# Side-chain swaps in a minibinder against a DUF3467 protein

The target was a bacterial DUF3467 domain-containing protein.

Target sequence: MAAEKPKKQENTEKQGLALPLEWYVPESIISRYATNMAVQFSGQEFIISFFEARPPLVIGSPDVVKKELEQMQAVRAECVARIIVSKERMPVFVNVLQQQIQRSLGHVDEEPD

Starting minibinder: SSQRAIRKLQKLAKFAIDNPSRAWLRYLFYVSKAMKREDVAEIFSALSPREKRRLRKAAEEEGEKWLIDVLKSVQ

Co-folded model of the target and the binder:
């Protein structure tokens, strides 16, 4: 009688885990560029808003362009995406972001304190 | 006045470098070309070496020959 060799030796991690996620991005999702972020806390939720600061649309002679530059008082920022995150899930998302920032810096040879 | 436009261009340059997007860099280049070369050169000469390199790379990517020449003159 031959013994069975289950593949549970893969450090037995995650064995018996419930349902895994299947990640899907619909074709309708369009990537938007963001230059600024605002985060608001309201009760049990965070509201994360991403903005794109956009230059003014100025067309004209050099004199017109200079005058419009002189008169510019603020940069217009338009909201391009807004999401709501539960209070309980926000720390998880922050950690994911922090991990990706560290990886983008290349070699990470130690954990900061 | 001309001085007011120079100060605004300086603020715009810092903003576009600190908030880089293709649209803001293109706007900066468009407005810069409406100014006198020597004024633009003076503004760009006051940028840090890192800021100058970023701006020159952006000008090269956009094919802004006039601005590339200005930036070379103030390296």
């Amino acid at each position: 009688m031959a013994a069975e060799k289950p593949k549970k030796q893969e450090n037995t991690e995650k064995q018996g885990l419930a349902l895994p996620l299947e990640w899907y991005v619909p074709e309708s999702i369009i990537s938007r560029y963001a230059t600024n972020m605002a985060v608001q806390f309201s009760g049990q939720e965070f509201i994360i808003s991403f903005f794109e600061a956009r230059p003014p649309l100025v067309i004209g002679s050099p004199d017109v362009v200079k005058k419009e530059l002189e008169q510019m008082q603020a940069v217009r920022a338009e909201c391009v995406a807004r999401i709501i995150v539960s209070k309980e899930r926000m720390p998880v998302f922050v950690n994911v972001l922090q991990q990706q920032i560290q990886r983008s810096l290349g070699h990470v040879d130690e954990e900061p304190d | 006045s001309s001085q007011r436009a120079i100060r605004k261009l300086q603020k715009l340059a810092k903003f576009a470098i600190d908030n880089p997007s293709r649209a803001w860099l293109r706007y900066l280049f468009y407005v810069s070309k409406a100014m006198k070369r020597e004024d633009v050169a003076e503004i760009f000469s006051a940028l840090s070496p890192r800021e100058k390199r970023r701006l020159r790379k952006a000008a090269e990517e956009e094919g802004e020959k006039w601005l590339i020449d200005v930036l070379k003159s103030v390296q």

All structures and changes in binding described here were computed predictions, and none was checked by experiment.

## The face against the target's helix

Round 1 tried S2N+R4K+M35E. In the binder, Ser2 had grazed the target's Glu70, Arg4 had rested against that same glutamate, and Met35 had lain against target Lys66. The combination was predicted to be severely damaging, and the variant could not be placed reliably on the target. Losing the methionine's nonpolar contact with the lysine stem may have mattered, but the swaps were not tested separately. The starting design remained the baseline.

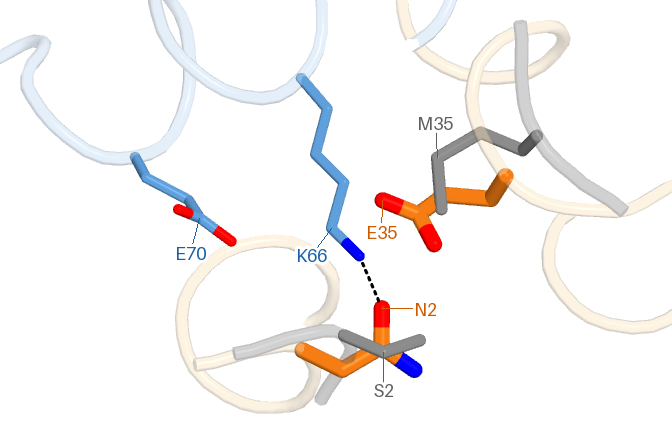
S2N and M35E near target Lys66 and Glu70, with old side chains in gray, new ones in orange and target residues in blue. Only one of the repeated predictions is pictured each time, with dashes for its possible hydrogen bonds; the description keeps to bonds found in a majority of the models.

Round 2 made the single swap A34R in the binder's second helix, where alanine had sat against target Pro62 and Val65. It came out as damaging in the prediction, with no dependable bound structure. Arginine is long and charged, so it probably suited this close, nonpolar contact less well than a methyl group did.

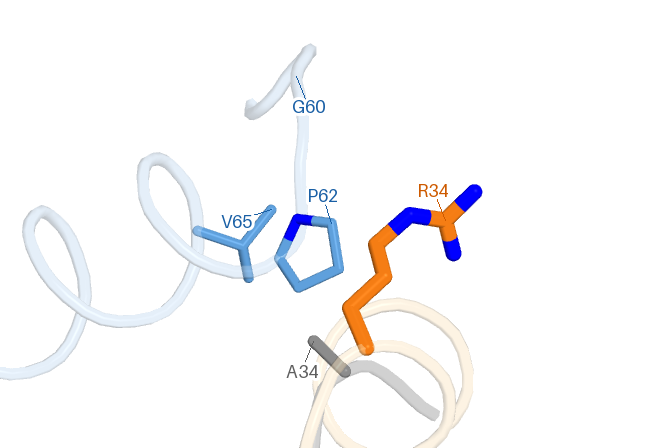
A34R beside target Gly60, Pro62 and Val65.

In round 3, A34W put tryptophan in place of the same alanine, again opposite target Pro62 and Val65. This too was predicted to be damaging, and the binding geometry was uncertain. Since a charged chain and an aromatic ring both did worse than alanine, size was the likeliest shared problem. Ala34 stayed in the baseline.

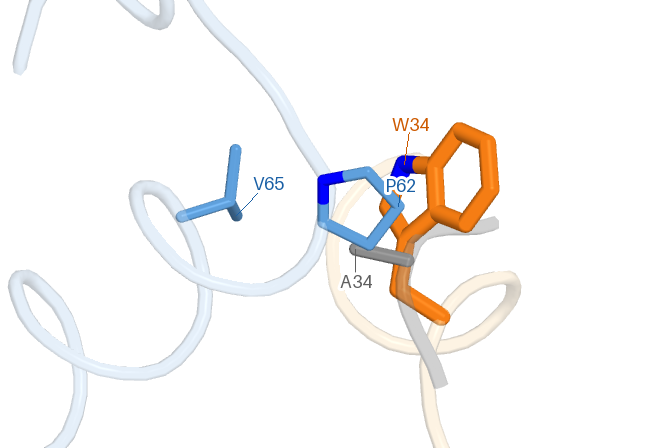
A34W beside target Pro62 and Val65.

Round 4 combined F15T+P20D+Y30R. Binder Phe15 had touched target Val75 and binder Tyr30 had covered target Val65, while Pro20, in a binder loop, had no lasting partner. The predicted effect was very damaging, and no trustworthy complex emerged. Aromatic rings lying on valines had given way to more polar side chains, which plausibly left those hydrophobic surfaces poorly covered.

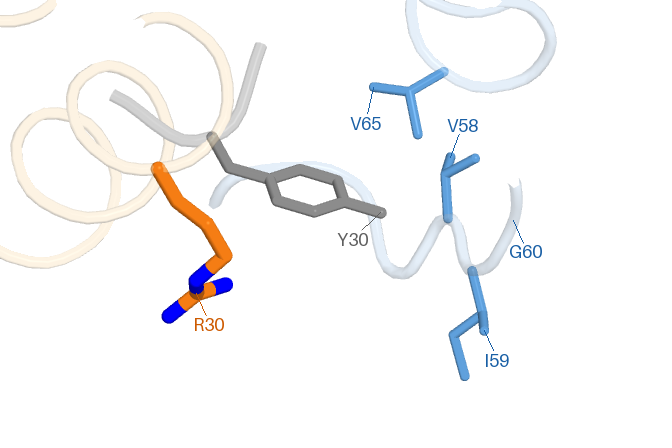
Y30R with target Val58, Ile59, Gly60 and Val65.

Round 5 tested V31L, at a binder valine that had nestled against target Val65 and Leu69. The swap was predicted to be damaging, and the leucine's contacts could not be established. Leucine is also hydrophobic but reaches farther and branches differently, which suggested that shape mattered where the two helices met. The baseline was unchanged.

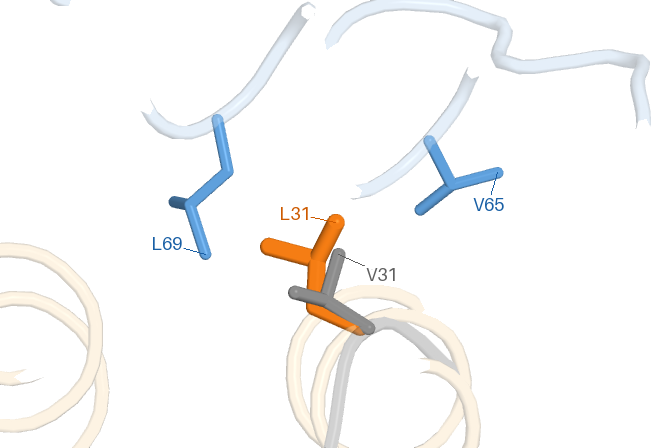
V31L opposite target Val65 and Leu69.

## The target's proline pair and the end of its helix

Round 6 brought P20F+Y27K+A34I. Binder Pro20 had made no steady contact, Tyr27 had lain on the target's Pro55 and Pro56, and Ala34 had met the target's Pro62 and Val65. The set was predicted to be strongly damaging and gave no credible docked arrangement. A charge over the prolines and extra bulk at binder position 34 were both reasonable suspects.

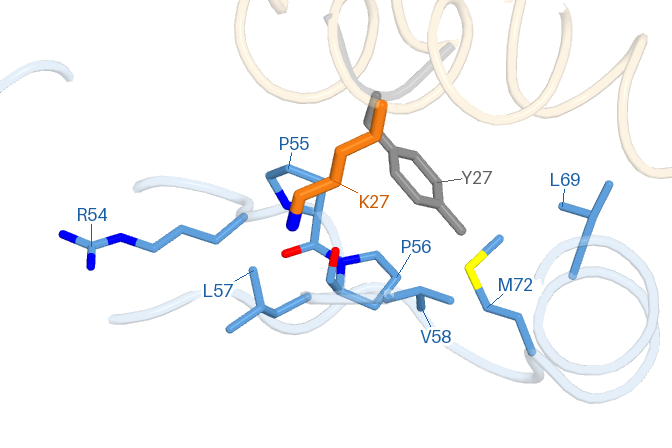
Y27K, overlaid on the earlier design's pose, with target Arg54 through Val58, Leu69 and Met72.

The swaps in round 7 were R4G+A5K+Y27F. Binder Arg4 had contacted target Glu70, Ala5 had fitted against target Lys66 and Glu70, and Tyr27 had covered the proline pair. The prediction was damaging, with the binder's placement left in doubt. Glycine could have loosened the first helix, and the new lysine could have been repelled by target Lys66. Whether removing the tyrosine hydroxyl cost anything could not be separated from those effects.

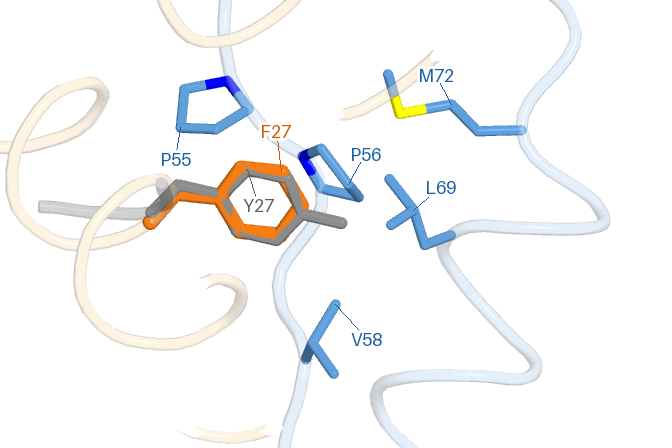
Y27F among target Pro55, Pro56, Val58, Leu69 and Met72.

Round 8 tried S1N+K8Y+F15T. Binder Ser1 had only brushed target Glu70, and Phe15 had leaned on target Val75. Binder Lys8 had lain along target Leu69 while hydrogen bonding to the backbone of Glu70 and Met72. Together the swaps were predicted to be highly damaging, and no reliable contacts could be read. A lysine amine suits the exposed carbonyls at the end of a helix, a job that rigid, neutral tyrosine probably could not take over. Shrinking Phe15 may have added to the loss.

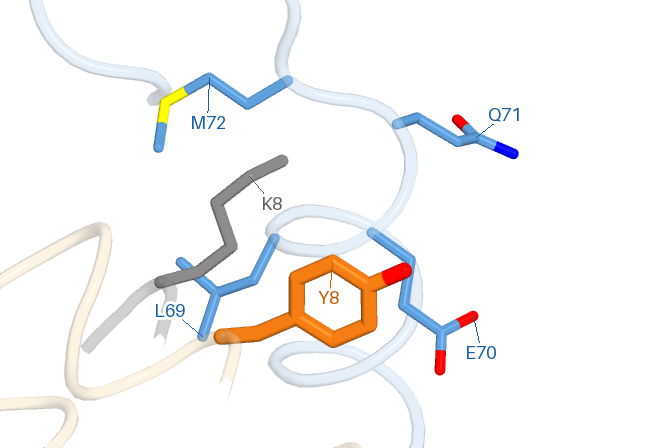
K8Y near target Leu69, Glu70, Gln71 and Met72.

Round 9 changed only the binder tyrosine over target Pro55 and Pro56, with Y27R. That alone was predicted to be severely damaging, leaving no convincing bound model. Proline rings offer nonpolar surface and nothing to neutralize a charge, so burying arginine there was probably costly. The starting design was still the baseline.

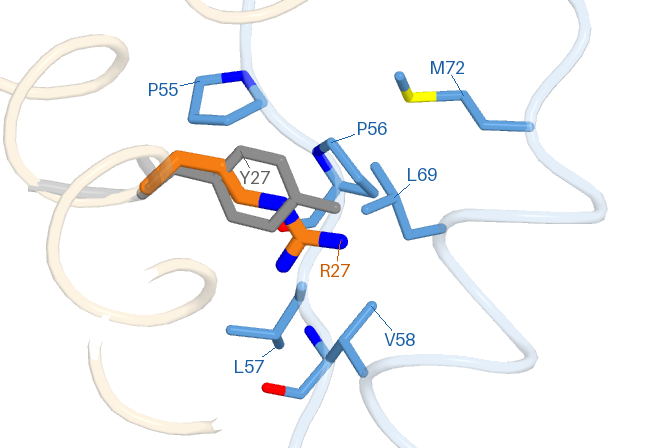
Y27R, superimposed on the earlier design's pose, with target Pro55 through Val58, Leu69 and Met72.

## The rim near target Arg54 and the binder's outer surface

Round 10 introduced P20D+R22F+A23R around the start of the binder's second helix. Neither Pro20 nor Arg22 had held a steady contact, while Ala23 had touched target Pro55. This combination was predicted to be advantageous and became the baseline.

Binder Arg23 kept the Pro55 contact and extended onto target Arg54, despite bringing like charges together. Asp20 and Phe22 found no consistent partners. Elsewhere, binder Lys8 gained a hydrogen bond to the backbone of target Leu69, Asn19 reached target Thr35, and Tyr27 reached target Val65. In exchange, binder Arg4, Phe15 and Ala34 lost contact with target Glu70, Val75 and Val65, respectively. The arginine's longer reach or a small reseating of the binder may have explained the gain, though no swap was isolated.

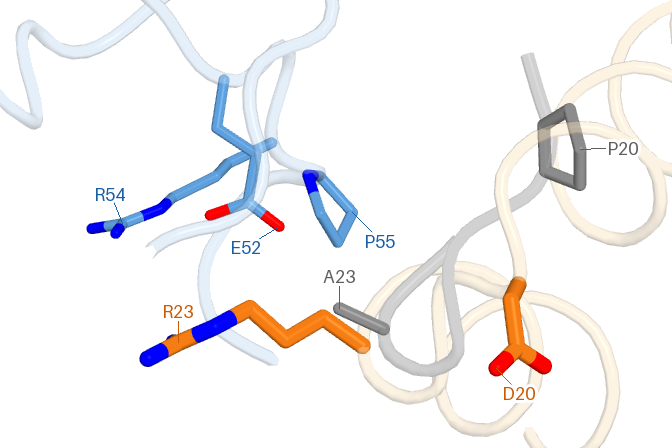
A23R and P20D with target Glu52, Arg54 and Pro55.

Round 11 made the swap K57R in the binder's fourth helix, where the lysine had no regular contact with the target. The prediction was advantageous, so Arg57 joined the baseline. The arginine had no regular contact either, and the interface offered no explanation for the result.

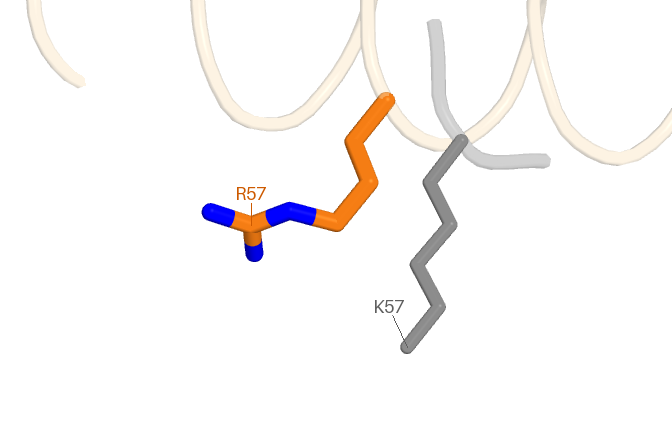
K57R on the binder, with no target residue near enough to be drawn.

## The nonpolar center around target Val65 and Leu69

Round 12 applied L12Y+V31L+A34T. In this baseline, binder Leu12 had touched target Leu69, Val31 had met target Lys66 and Leu69, and Ala34 had sat against target Pro62, Asp63 and Lys66. The trio was predicted to be very damaging, with no well-defined complex, and was dropped. Each swap enlarged a side chain facing the target's helix, so crowding was a likely cause, in keeping with the earlier single swaps at positions 31 and 34.

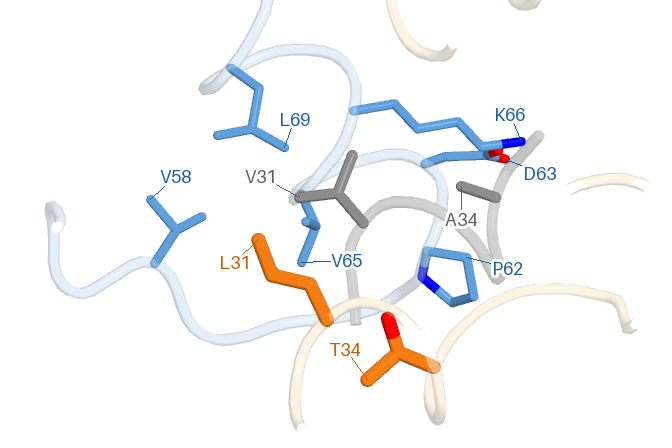
V31L and A34T facing target Val58, Pro62, Asp63, Val65, Lys66 and Leu69.

In round 13 the swaps were K8R+Y27F+Y30E. Binder Lys8 had hydrogen bonded to the target backbone at Leu69, Glu70 and Met72. Tyr27 had spanned target Pro55, Pro56, Val58, Val65 and Leu69, while Tyr30 had covered target Val58, Ser61, Pro62 and Val65 and bonded to the backbone of Gly60. A strongly damaging effect was predicted, and the variant's position could not be trusted. Glutamate seemed the most disruptive change, since it replaced a broad ring with a charge over a largely nonpolar patch, but the two conservative swaps could have contributed.

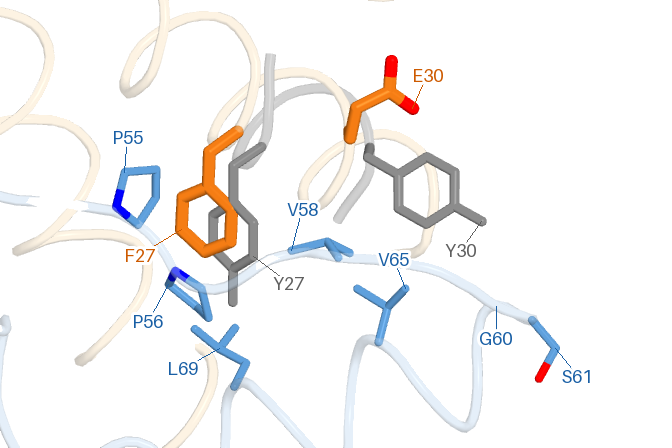
Y27F and Y30E with target Pro55, Pro56, Val58, Gly60, Ser61, Val65 and Leu69.

Round 14 altered the binder's aromatic residues with F15Y+W24D+Y27E+Y30L. Phe15 had touched target Ala53. Trp24 had hydrogen bonded to that alanine's backbone and pressed against target Ala53, Arg54, Pro55 and Val75. Tyr27 and Tyr30 had held the contacts just described. The result was predicted to be severely damaging, without a usable bound structure, and the baseline stood. Acids at positions 24 and 27 probably removed much of the buried surface while adding charges that were costly to take out of water.

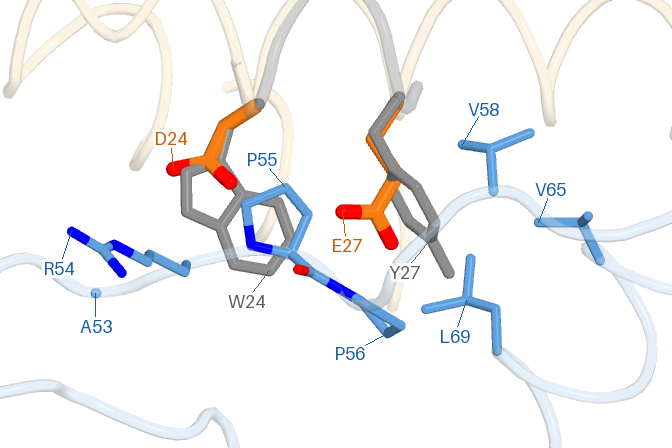
W24D and Y27E, placed on the earlier design's pose, with target Ala53 through Pro56, Val58, Val65 and Leu69.

Round 15 tried N19Q+Y27M+S32M. Binder Asn19 had touched target Thr35 and shared a backbone hydrogen bond with target Tyr33. Tyr27 had bridged the target's proline pair and helix, and Ser32 had lacked a stable partner. Predicted to be advantageous, these swaps were all carried into the baseline.

Gln19 hydrogen bonded to target Thr35, and Met27 kept the tyrosine's contacts with target Pro55, Pro56, Val58, Val65 and Leu69. Met32 stayed out of steady contact. Binder Lys8 lost its bonds to the backbone of target Leu69 and Glu70, and binder Leu9 came away from Leu69. Flexible, nonpolar methionine apparently filled the site that had not suited arginine, although the gain could equally have come from the other swaps.

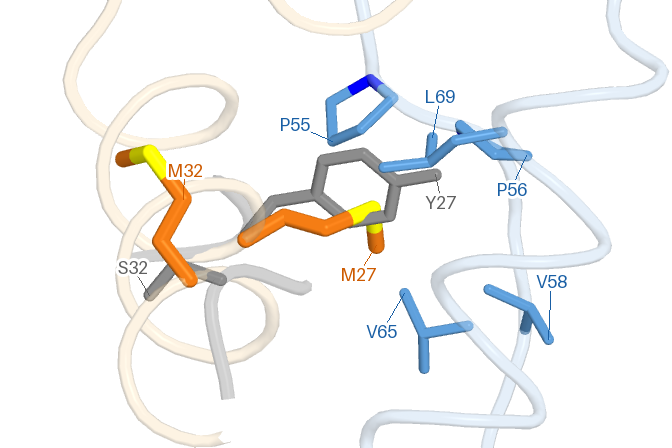
Y27M and S32M with target Pro55, Pro56, Val58, Val65 and Leu69.

## The flanking loops and strands

Round 16 tested K8W+V31Q+M35W. Binder Lys8 had rested on target Glu70 and bonded to the backbone of Met72, Val31 had contacted target Val65 and Lys66, and Met35 had no persistent contact in this baseline. The prediction was highly damaging, and the binding mode was unresolved. Tryptophan removed the charged amine from the end of the target's helix, and glutamine put a longer, polar group into a snug site. Either could have been responsible.

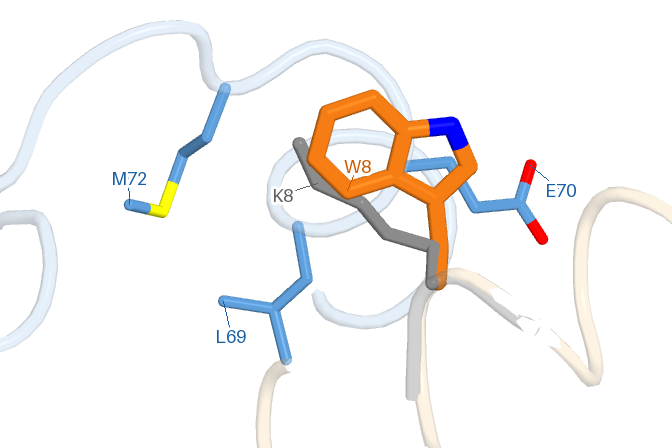
K8W, overlaid on the earlier design's pose, near target Leu69, Glu70 and Met72.

Round 17 combined F15N+S21A+Y30R+R57Q. Binder Phe15 had lain against target Ala53 and Val75, and Ser21 had skimmed target Tyr33, Thr35 and Ala53. Tyr30 had bonded to the target's Gly60 backbone and covered its Ser61, Pro62 and Val65, while binder Arg57 had been clear of the interface. This set was predicted to be very damaging, gave no reliable complex and was discarded. As in round 4, a polar residue at 15 came together with arginine at 30, so lost nonpolar packing was plausible but could not be pinned on either position.

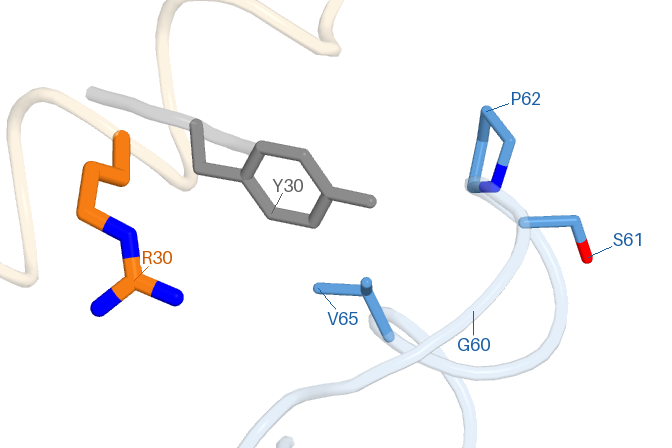
Y30R beside target Gly60, Ser61, Pro62 and Val65.

Round 18 made the swaps A13L+F15M+S21G+A34G. Binder Ala13 had no settled contact, Phe15 had touched target Ala53 and Val75, Ser21 had grazed target Tyr33, Thr35 and Ala53, and Ala34 had met target Pro62. The change was predicted to be advantageous, and the variant replaced the baseline.

Met15 retained target Val75, Gly21 and Gly34 only brushed target Thr35 and Pro62, respectively, and Leu13 had no steady partner. Binder Gln19 moved its hydrogen bond from target Thr35 to Asn36, Trp24 gained packing against target Ala53, and Met27 lost target Val58. Smaller side chains may have let the binder settle more comfortably, but their individual contributions were unknown.

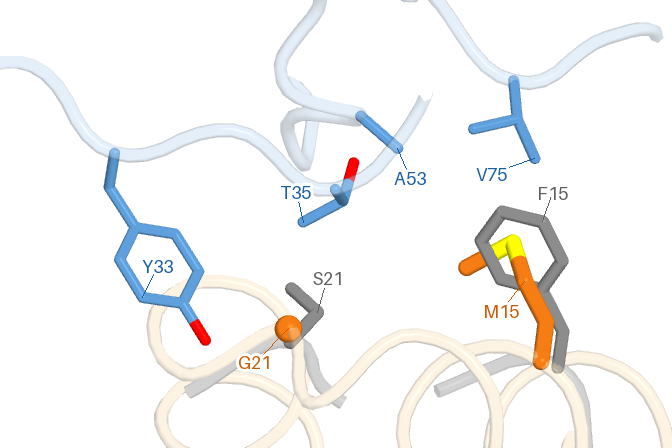
F15M and S21G with target Tyr33, Thr35, Ala53 and Val75.

## The interface as a whole

The best design was the one from round 18, carrying A13L+F15M+N19Q+P20D+S21G+R22F+A23R+Y27M+S32M+A34G+K57R. Relative to the start, these swaps together were predicted to be strongly advantageous, and the interface was modelled with confidence.

Final sequence: SSQRAIRKLQKLLKMAIDQDGFRWLRMLFYVMKGMKREDVAEIFSALSPREKRRLRRAAEEEGEKWLIDVLKSVQ

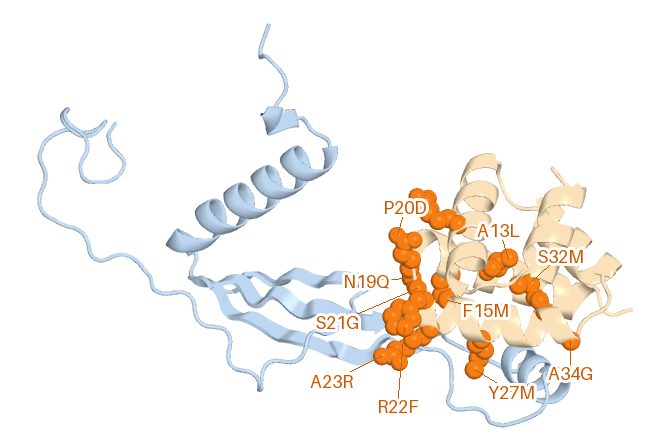
The whole final complex, with the target in pale blue, the binder in pale orange and side chains that differ from the start as orange spheres.

The predictions favored a binder with an uncharged, hydrophobic center. In the final model, binder Trp24 lay against the target from Ala53 to Pro56, reached its Leu69, Met72 and Val75, and hydrogen bonded to its Arg54 backbone. Binder position 27 suited tyrosine or methionine, spanning the target's proline pair, Val65 and Leu69. Binder Tyr30 covered target Ser61, Pro62 and Val65 and bonded to the Gly60 backbone. From the first helix, Leu12 met target Leu69, and phenylalanine or methionine at 15 covered target Val75.

Against the target's helix, the predictions favored compact residues: valine at binder position 31 and alanine or glycine at 34. Polar side chains belonged at the rim. There, binder Lys8 bonded to the target backbone at Leu69, Glu70 and Met72, Gln19 bonded to target Asn36, and Arg23 formed a salt bridge with target Glu52, perhaps offsetting its closeness to Arg54. Binder Asp20 and Phe22 also met target Tyr33 in the final model.

The clearest things to avoid, each predicted to be damaging as a single swap, were arginine at binder position 27, leucine at 31 and bulky residues at 34. The predictions also disfavored replacing Lys8, Trp24 or Tyr30 and putting a small polar residue at 15, although that evidence came only from combined swaps.